Target, phosphoribosylglycinamide formyltransferase 1 from leotiomyceta (possibly a single domain; residues written without a prefix): MSPPSTKAIILISGNGSNLQALIDASQTTMPHLKIIRVISNRKTAYGLTRAQGASIPTTYHNLLAGKYHSKDEKDPSVIQAAREKYDADLADLVISEQPDIIICAGWMHILATDVH

Starting antibody Fv (heavy chain H:, light chain L:, each numbered sequentially): VH: EVQLQQSGPELVQPGASVKISCKTSGYNFNIYELHWVKQSHGKSLEWIGGIFPVFSLPSYKQSFKDKATLTVDKSSSTAYMELNSLTSEDSAVYYCATESSSYWGQGTLVTVSA VL: DILLTQSPAILSVSPGERVSFSCRASQSVGDDLHWFQQRINGSPRLLIEYASELVSGIPSRFSGSGSGTDFTLTINSVESEDIADYYCQQTFSLPRTFGSGTKLEIK

In silico complex, binder last:
Amino acid sequence: MSPPSTKAIILISGNGSNLQALIDASQTTMPHLKIIRVISNRKTAYGLTRAQGASIPTTYHNLLAGKYHSKDEKDPSVIQAAREKYDADLADLVISEQPDIIICAGWMHILATDVH
Amino acid sequence: EVQLQQSGPELVQPGASVKISCKTSGYNFNIYELHWVKQSHGKSLEWIGGIFPVFSLPSYKQSFKDKATLTVDKSSSTAYMELNSLTSEDSAVYYCATESSSYWGQGTLVTVSA
Amino acid sequence: DILLTQSPAILSVSPGERVSFSCRASQSVGDDLHWFQQRINGSPRLLIEYASELVSGIPSRFSGSGSGTDFTLTINSVESEDIADYYCQQTFSLPRTFGSGTKLEIK
Repeated sequence: MSPPSTKAIILISGNGSNLQALIDASQTTMPHLKIIRVISNRKTAYGLTRAQGASIPTTYHNLLAGKYHSKDEKDPSVIQAAREKYDADLADLVISEQPDIIICAGWMHILATDVH
Repeated sequence: EVQLQQSGPELVQPGASVKISCKTSGYNFNIYELHWVKQSHGKSLEWIGGIFPVFSLPSYKQSFKDKATLTVDKSSSTAYMELNSLTSEDSAVYYCATESSSYWGQGTLVTVSA
Repeated sequence: DILLTQSPAILSVSPGERVSFSCRASQSVGDDLHWFQQRINGSPRLLIEYASELVSGIPSRFSGSGSGTDFTLTINSVESEDIADYYCQQTFSLPRTFGSGTKLEIK
């Protein structure tokens, strides 16, 4: 019988120094924590490099990738609808990995959709 | 709709401890790191530390490691900061803020009587 | 710790003027630099995240630019409601740090 583990997906936006704290804890004080993926909403986030250095899969999921709204959009209702669509697609991505838990470590906006 | 409601002002004697609460609503408390910030009178903001609520896993600025203790009560979506061994240098407004710093509590004034 | 130096300490301008706030980091913070407004007796309010990304609900007269060590917040036409202190913050390295602030006064 395999010991139980807690599968976590980590959401980041930046350097990921908080992510490094979670990686370190998973290797020391919380050995049952398994970080199965790190997702960034910013392509240049150094936290993606931290994850790759620890052999953790990474994904980039950007609100502005032309799928949700234009960079120049100013209409609040269009922007809100785009954020709801972005959050729903992010939730689908996360759920497909079947994590036990989702953690935000430097993620710069509150999700509109209940993710997990 | 996101709200961070802090406990009220504290007037305390030197050497005492104080525990400040930050009750959250309108978002999933467990999945976001929550941060604490000090603002001394007429001064800039100073990051104290943060906590991952789901694991009760704190991190601290080195200068606050022996001063502050961060905890959470997940069932009430409430974060706490305890400050010990208070001196006049600890008199400040203390804020809690979401990970993104998009939402801030109203602040808690702590006054340590001389 | 990464030091953020804001200049000038005080800006005094007339309504409708363009103003710029400077923030200089003691070492590169990439674009992990954020701008806050704090009105008297208020909590900080996030204006700009990641150097240049305007936060939802913030007036378009606010903008940010820069990367690495030199960053600028700009209000292209100051309004009376903009009277406040303005702070930069870096989240590149722990501990997170804030600049010393710039006070905006309207004459």

All structures here are computed models of the complex, and every binding outcome is a prediction from them, not a measurement.

## Step 1: L:S56W

Problem: The starting design is the first template. Its CDR-L2 residue L:S56 has no lasting contact with the target. What does L:S56W do?

Solution: Predicted affinity stays about level. The tryptophan only grazes I79 and Q80, probably burying too little surface to matter.

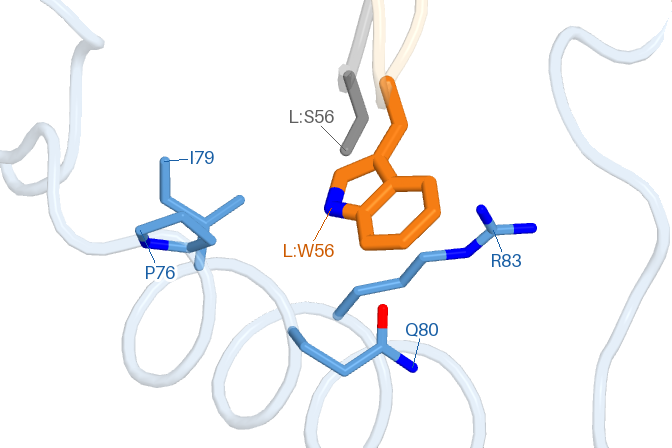
L:S56W near P76, I79, Q80 and R83, with the old side chain gray, the new one orange and target residues blue. Only one of the repeated predictions is pictured each time, with dashes for its possible hydrogen bonds; only those that persist from model to model count as bonds in the text.

## Step 2: L:Y50E

Problem: L:Y50, in CDR-L2, lies against S13, G14, R42 and M108. How does L:Y50E compare?

Solution: The modelled interaction is essentially unchanged. The glutamate forms a salt bridge with R42, but L:E53 loses its own, and the ring's other contacts go. R42 seems merely to swap partners.

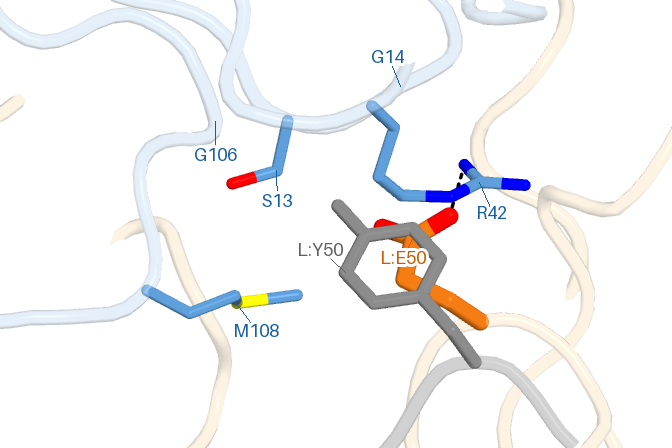
L:Y50E with S13, G14, R42, G106 and M108.

## Step 3: H:E33Q + H:E99D

Problem: H:E33 (CDR-H1) hydrogen-bonds to N18. H:E99 (CDR-H3) lies along C104 to G106 and bonds to the backbone of A105 to W107. What follows from H:E33Q + H:E99D?

Solution: The pair ties with the template in silico. Glutamine keeps the N18 bond, while the shorter aspartate retains only the A105 contact and G106 bond. New contacts, H:V2 with I110 and L:E53 with M108, may compensate.

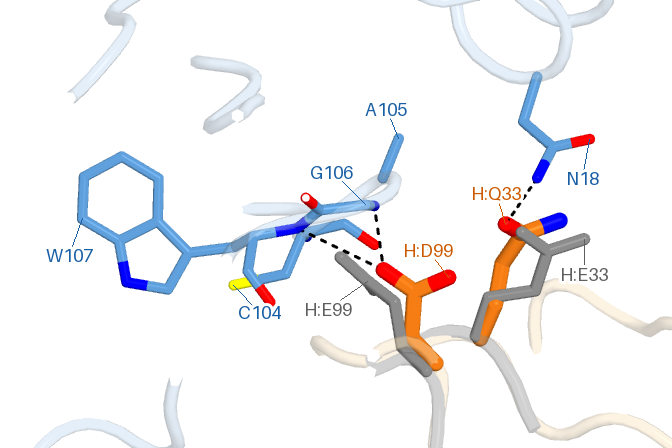
H:E33Q + H:E99D with N18 and C104 to W107.

## Step 4: H:Y103H

Problem: H:Y103, in CDR-H3, rests against I110. What is the effect of H:Y103H?

Solution: Predicted affinity hardly moves. Histidine does not engage the target, and H:F52 and H:S100 lose touch with A105 and M108, respectively. The tyrosine's contact appears dispensable.

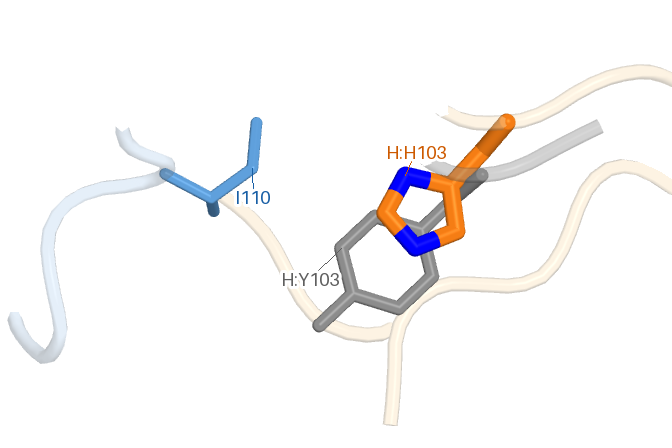
H:Y103H beside I110.

## Step 5: H:F55V

Problem: H:F55, in CDR-H2, sits among the hydrophobic residues L22, M30, L33 and I103. How does H:F55V fare?

Solution: The modelled interaction gets stronger, and this variant becomes the template. Valine keeps M30 and I103, while H:L57 now reaches L22. The smaller side chain may let the loop settle more comfortably on this nonpolar patch.

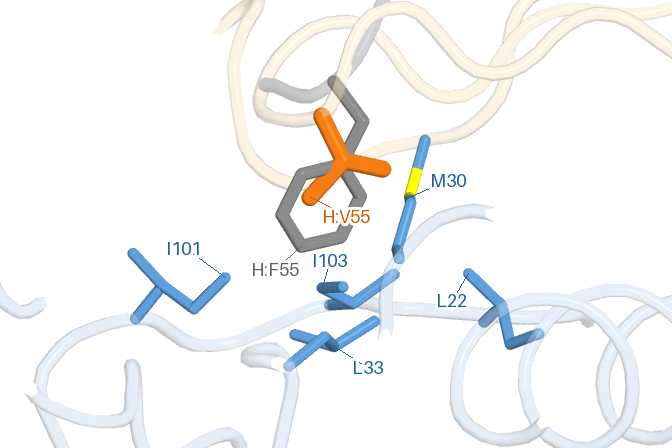
H:F55V with L22, M30, L33, I101 and I103.

## Step 6: H:I31H

Problem: H:I31, in CDR-H1, touches I102 and C104 and makes a backbone-to-backbone hydrogen bond with C104. What happens with H:I31H?

Solution: No clear change in affinity is predicted, so isoleucine stays. Histidine preserves the I102 contact and the backbone bond, which needs no particular side chain, but finds no new partner.

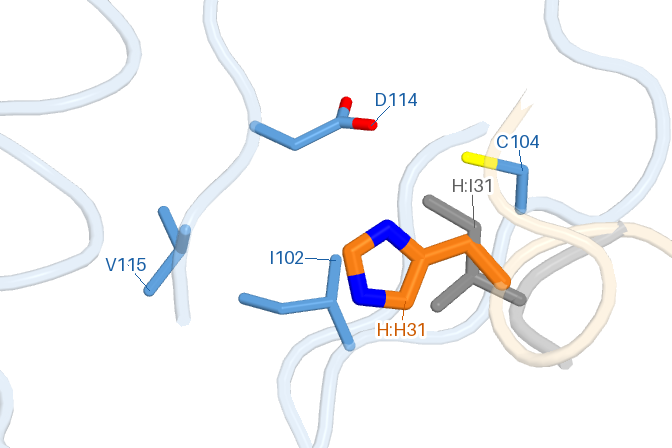
H:I31H with I102, C104, D114 and V115.

## Step 7: L:E49Q

Problem: The framework residue L:E49 touches M108. Does L:E49Q make a difference?

Solution: It performs like the template in silico. Glutamine is similar in shape and also meets M108, suggesting that this contact does not depend on charge.

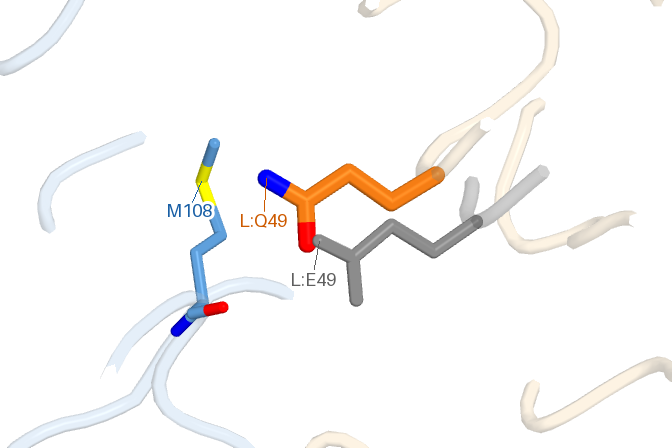
L:E49Q beside M108.

## Step 8: L:F92N

Problem: L:F92, in CDR-L3, leans on N15 and hydrogen-bonds to it through its own backbone. What comes of L:F92N?

Solution: Expected affinity is much the same. Asparagine also touches and bonds to N15, and L:L94 picks up S17. The aromatic ring seems unnecessary.

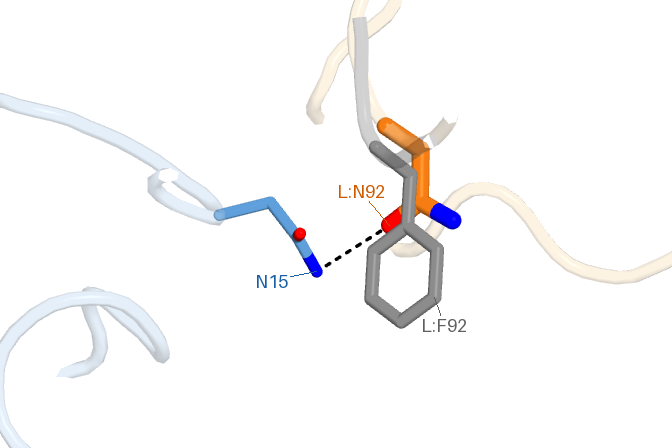
L:F92N beside N15.

## Step 9: H:I31W + L:F92Y

Problem: H:I31 still meets I102 and C104, and L:F92 meets N15. How does the template respond to H:I31W + L:F92Y?

Solution: The modelled interaction holds steady. Tryptophan keeps I102 and the C104 backbone bond and extends to L111, V115 and H116, while tyrosine behaves like phenylalanine. The contacts do not explain why this wider reach brings no gain.

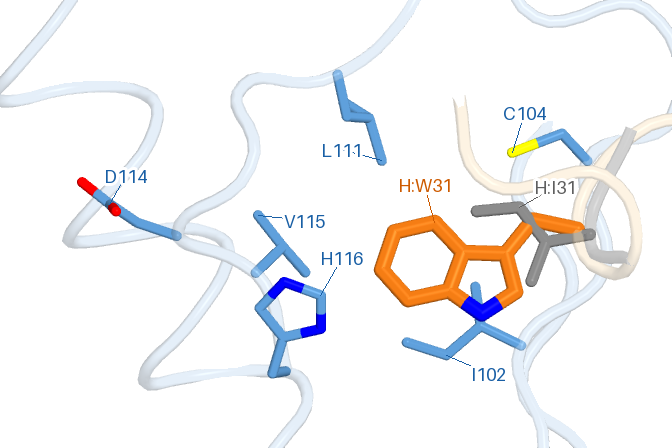
H:I31W with I102, C104, L111 and D114 to H116.

## Step 10: L:Y50S + L:E53Y

Problem: L:Y50 covers S13, G14, R42 and M108 and, in this template, bonds to the G106 backbone. Its CDR-L2 neighbour L:E53 forms a salt bridge with R42. What does L:Y50S + L:E53Y do?

Solution: Predicted affinity is little affected. Serine hydrogen-bonds to R42, and the new tyrosine stays clear of the target. L:D31 loses its salt bridge to R42 as L:E49 gains one, so the arginine appears able to use whichever carboxylate is available.

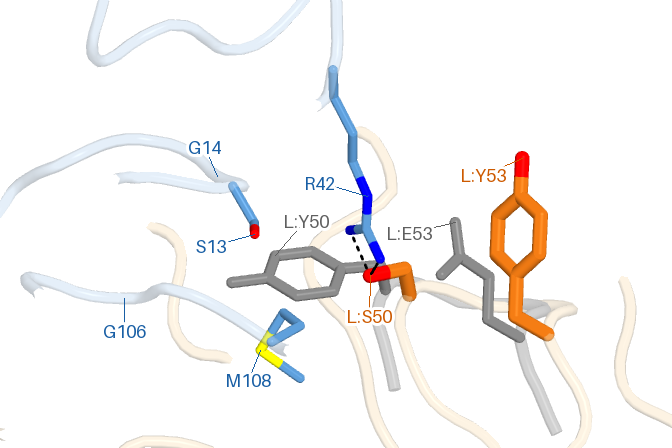
L:Y50S + L:E53Y with S13, G14, R42, G106 and M108.

## Step 11: H:S102L

Problem: H:S102, in CDR-H3, does not consistently reach the target. What is expected of H:S102L?

Solution: Affinity is expected to stay about the same. Leucine finds no partner either, so its hydrophobic surface probably goes unused.

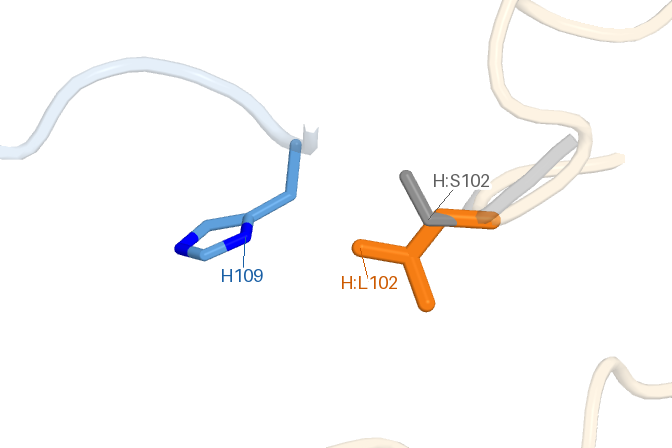
H:S102L near H109.

## Step 12: H:I31L

Problem: H:I31 rests on I102 and C104, with its backbone bonded to C104. How does H:I31L perform?

Solution: It matches the template in silico. Leucine gives up the packing against C104 but keeps I102 and the backbone bond, so the isoleucine's exact branching seems unimportant.

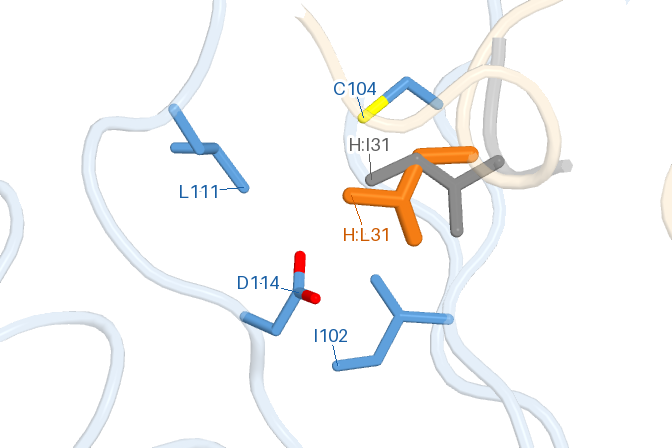
H:I31L with I102, C104, L111 and D114.

## Step 13: H:Y27R

Problem: H:Y27, in CDR-H1, lies against I110. What results from H:Y27R?

Solution: Modelled binding barely shifts. Arginine touches H116 instead, H:E33 and H:E99 lose some packing, and L:E53 gains M108. These changes may roughly cancel.

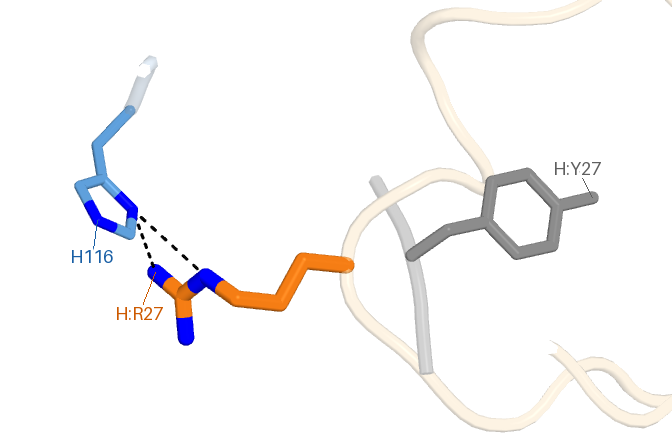
H:Y27R near H116, with the old binder laid onto the new pose.

## Step 14: H:E33D + H:E99L

Problem: H:E33 touches and hydrogen-bonds to N18. H:E99 runs along C104 to W107, bonding to the backbone of G106 and W107. What is the outcome of H:E33D + H:E99L?

Solution: Predicted affinity increases, and both substitutions enter the template. Aspartate keeps the N18 bond, touches A105, bonds to the G106 backbone and pairs its own backbone with C104. Leucine turns to I110, which H:Y32 and H:Y103 release. H:Y32 gains W107, H:S100 gains G106 and H:S102 gains M108.

Position H:33 seems to take over the polar role of H:99, freeing that site for a nonpolar residue. Neither substitution is tested alone, so the credit belongs to the pair.

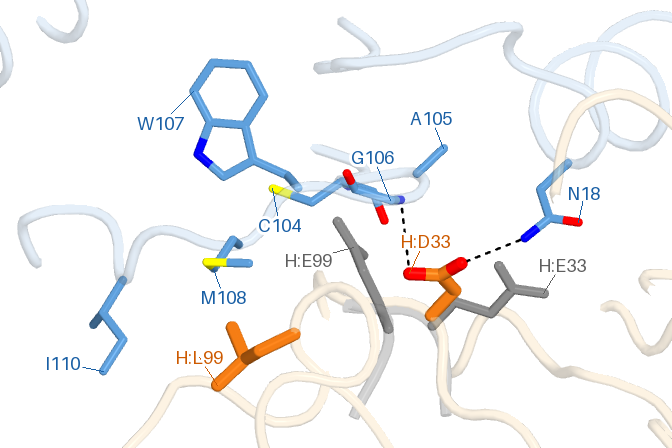
H:E33D + H:E99L with N18, C104 to M108 and I110.

## Step 15: H:D33S

Problem: H:D33 engages N18 and C104 to G106. How does H:D33S compare?

Solution: It underperforms in silico, and aspartate stays. Serine only brushes N18 and C104, while H:Y32 loses W107 and H:S102 loses M108. Short and uncharged, it probably cannot replace a carboxylate that accepts hydrogen bonds from both N18 and the target's backbone.

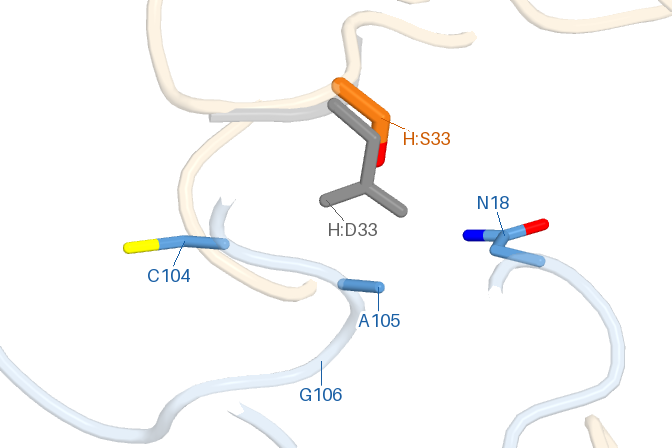
H:D33S with N18 and C104 to G106.

## Step 16: H:I31H

Problem: In the template carrying H:D33 and H:L99, H:I31 touches I102 and C104 and keeps its backbone bond to C104. What does H:I31H do here?

Solution: The substitution is expected to enhance affinity and is carried forward. Histidine retains I102 and the C104 bond, adds L111 and hydrogen-bonds to the V115 backbone. H:Y32 gains H109 and H:S100 gains W107, although H:D33 loses its N18 bond and H:L99 leaves I110.

The same substitution was neutral in step 6. The changes of step 14 have probably repositioned this part of the interface, bringing V115 within the histidine's reach.

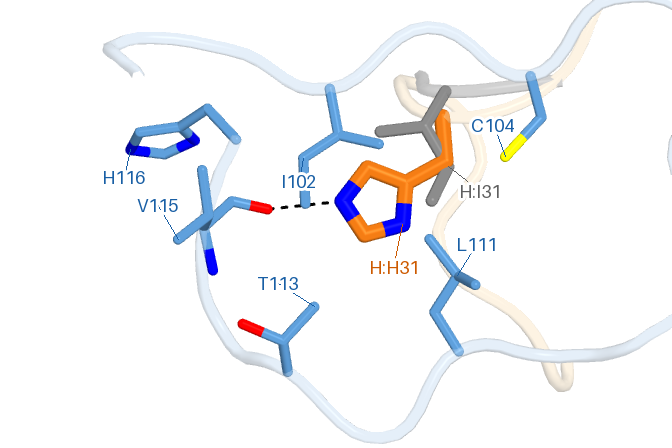
H:I31H with I102, C104, L111, T113, V115 and H116.

## Step 17: L:F92G

Problem: L:F92 now rests against N15 without hydrogen-bonding to it. What follows from L:F92G?

Solution: The variant outperforms the template in silico and replaces it. Glycine restores the backbone bond to N15. H:D33 and H:H35 bond to N18, and H:H31 reaches H116, while the bonds from L:T91 to S17 and L:R96 to N18 disappear, as does H:V55's contact with I103.

Glycine's flexibility may let the loop fit more closely. Asparagine and tyrosine bonded to N15 in an earlier template with no predicted gain, so that bond alone is unlikely to be the explanation.

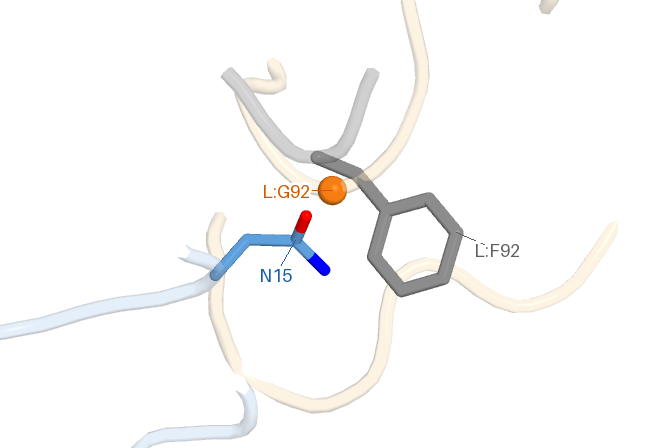
L:F92G beside N15.

## Step 18: H:H31Y + H:D33Q

Problem: H:H31 touches I102, L111 and H116 and bonds to the backbone of C104, V115 and H116. H:D33 engages N18 and C104 to G106. How does H:H31Y + H:D33Q fare?

Solution: The modelled interaction gets weaker, and the template stands. Tyrosine trades H116 for D114. Glutamine keeps N18 and the C104 backbone bond but loses A105 and G106. H:Y32 also lets go of W107 and H109, and H:H35 of N18. Losing the aspartate's hold on G106 is a plausible cause, as in step 15, but either substitution could be responsible.

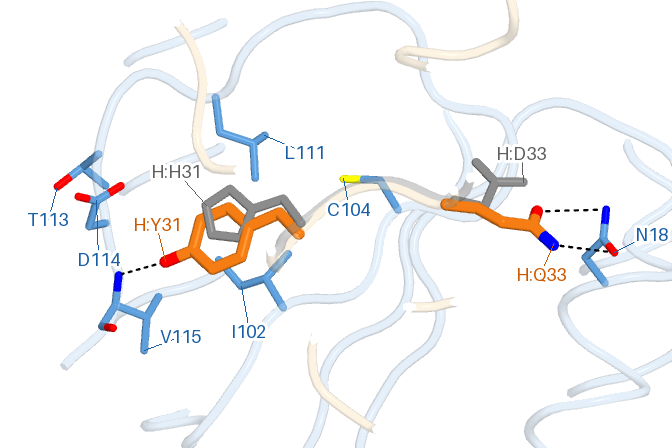
H:H31Y + H:D33Q with N18, I102, C104, L111 and T113 to V115.

## What the target wants

The best design comes from step 17 and carries H:I31H + H:E33D + H:F55V + H:E99L + L:F92G. Its modelled interface is confident, and it far outperforms the starting design in silico.

Its sequence is: VH: EVQLQQSGPELVQPGASVKISCKTSGYNFNHYDLHWVKQSHGKSLEWIGGIFPVVSLPSYKQSFKDKATLTVDKSSSTAYMELNSLTSEDSAVYYCATLSSSYWGQGTLVTVSA VL: DILLTQSPAILSVSPGERVSFSCRASQSVGDDLHWFQQRINGSPRLLIEYASELVSGIPSRFSGSGSGTDFTLTINSVESEDIADYYCQQTGSLPRTFGSGTKLEIK

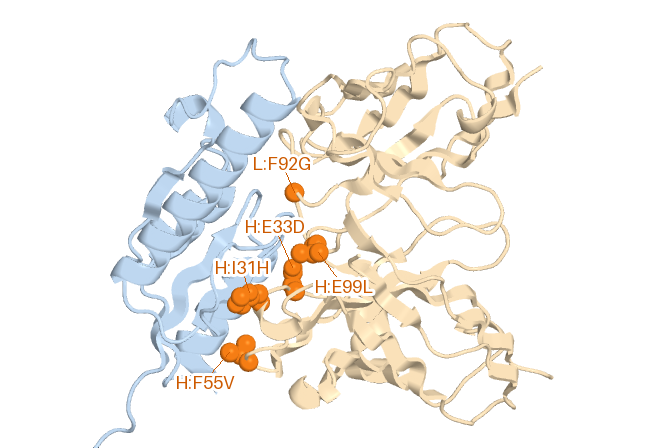
The whole final complex, with the target pale blue, the binder pale orange and side chains that differ from the start as orange spheres.

The predictions favor a CDR-H1 that pairs with the target's backbone at C104 and bonds to the loop beyond it. Aspartate at H:33 links N18 to G106, with leucine at H:99 nearby against M108. Alongside that pair, histidine at H:31 reaches the backbone of V115 and H116, and H:Y32 lies against W107 and H109.

On the hydrophobic patch of L22, M30, I101 and I103, they favor nonpolar side chains: H:F52, H:V54, H:L57 and a compact valine at H:55. Beside N15, they prefer glycine to phenylalanine at L:92. R42 keeps an acidic partner throughout, although which residue supplies it seems to matter little.

The predictions argue against serine at H:33 and against combining tyrosine at H:31 with glutamine at H:33. They give no reason to add bulk at L:56 or H:102, where the larger side chains tried find little or nothing to hold.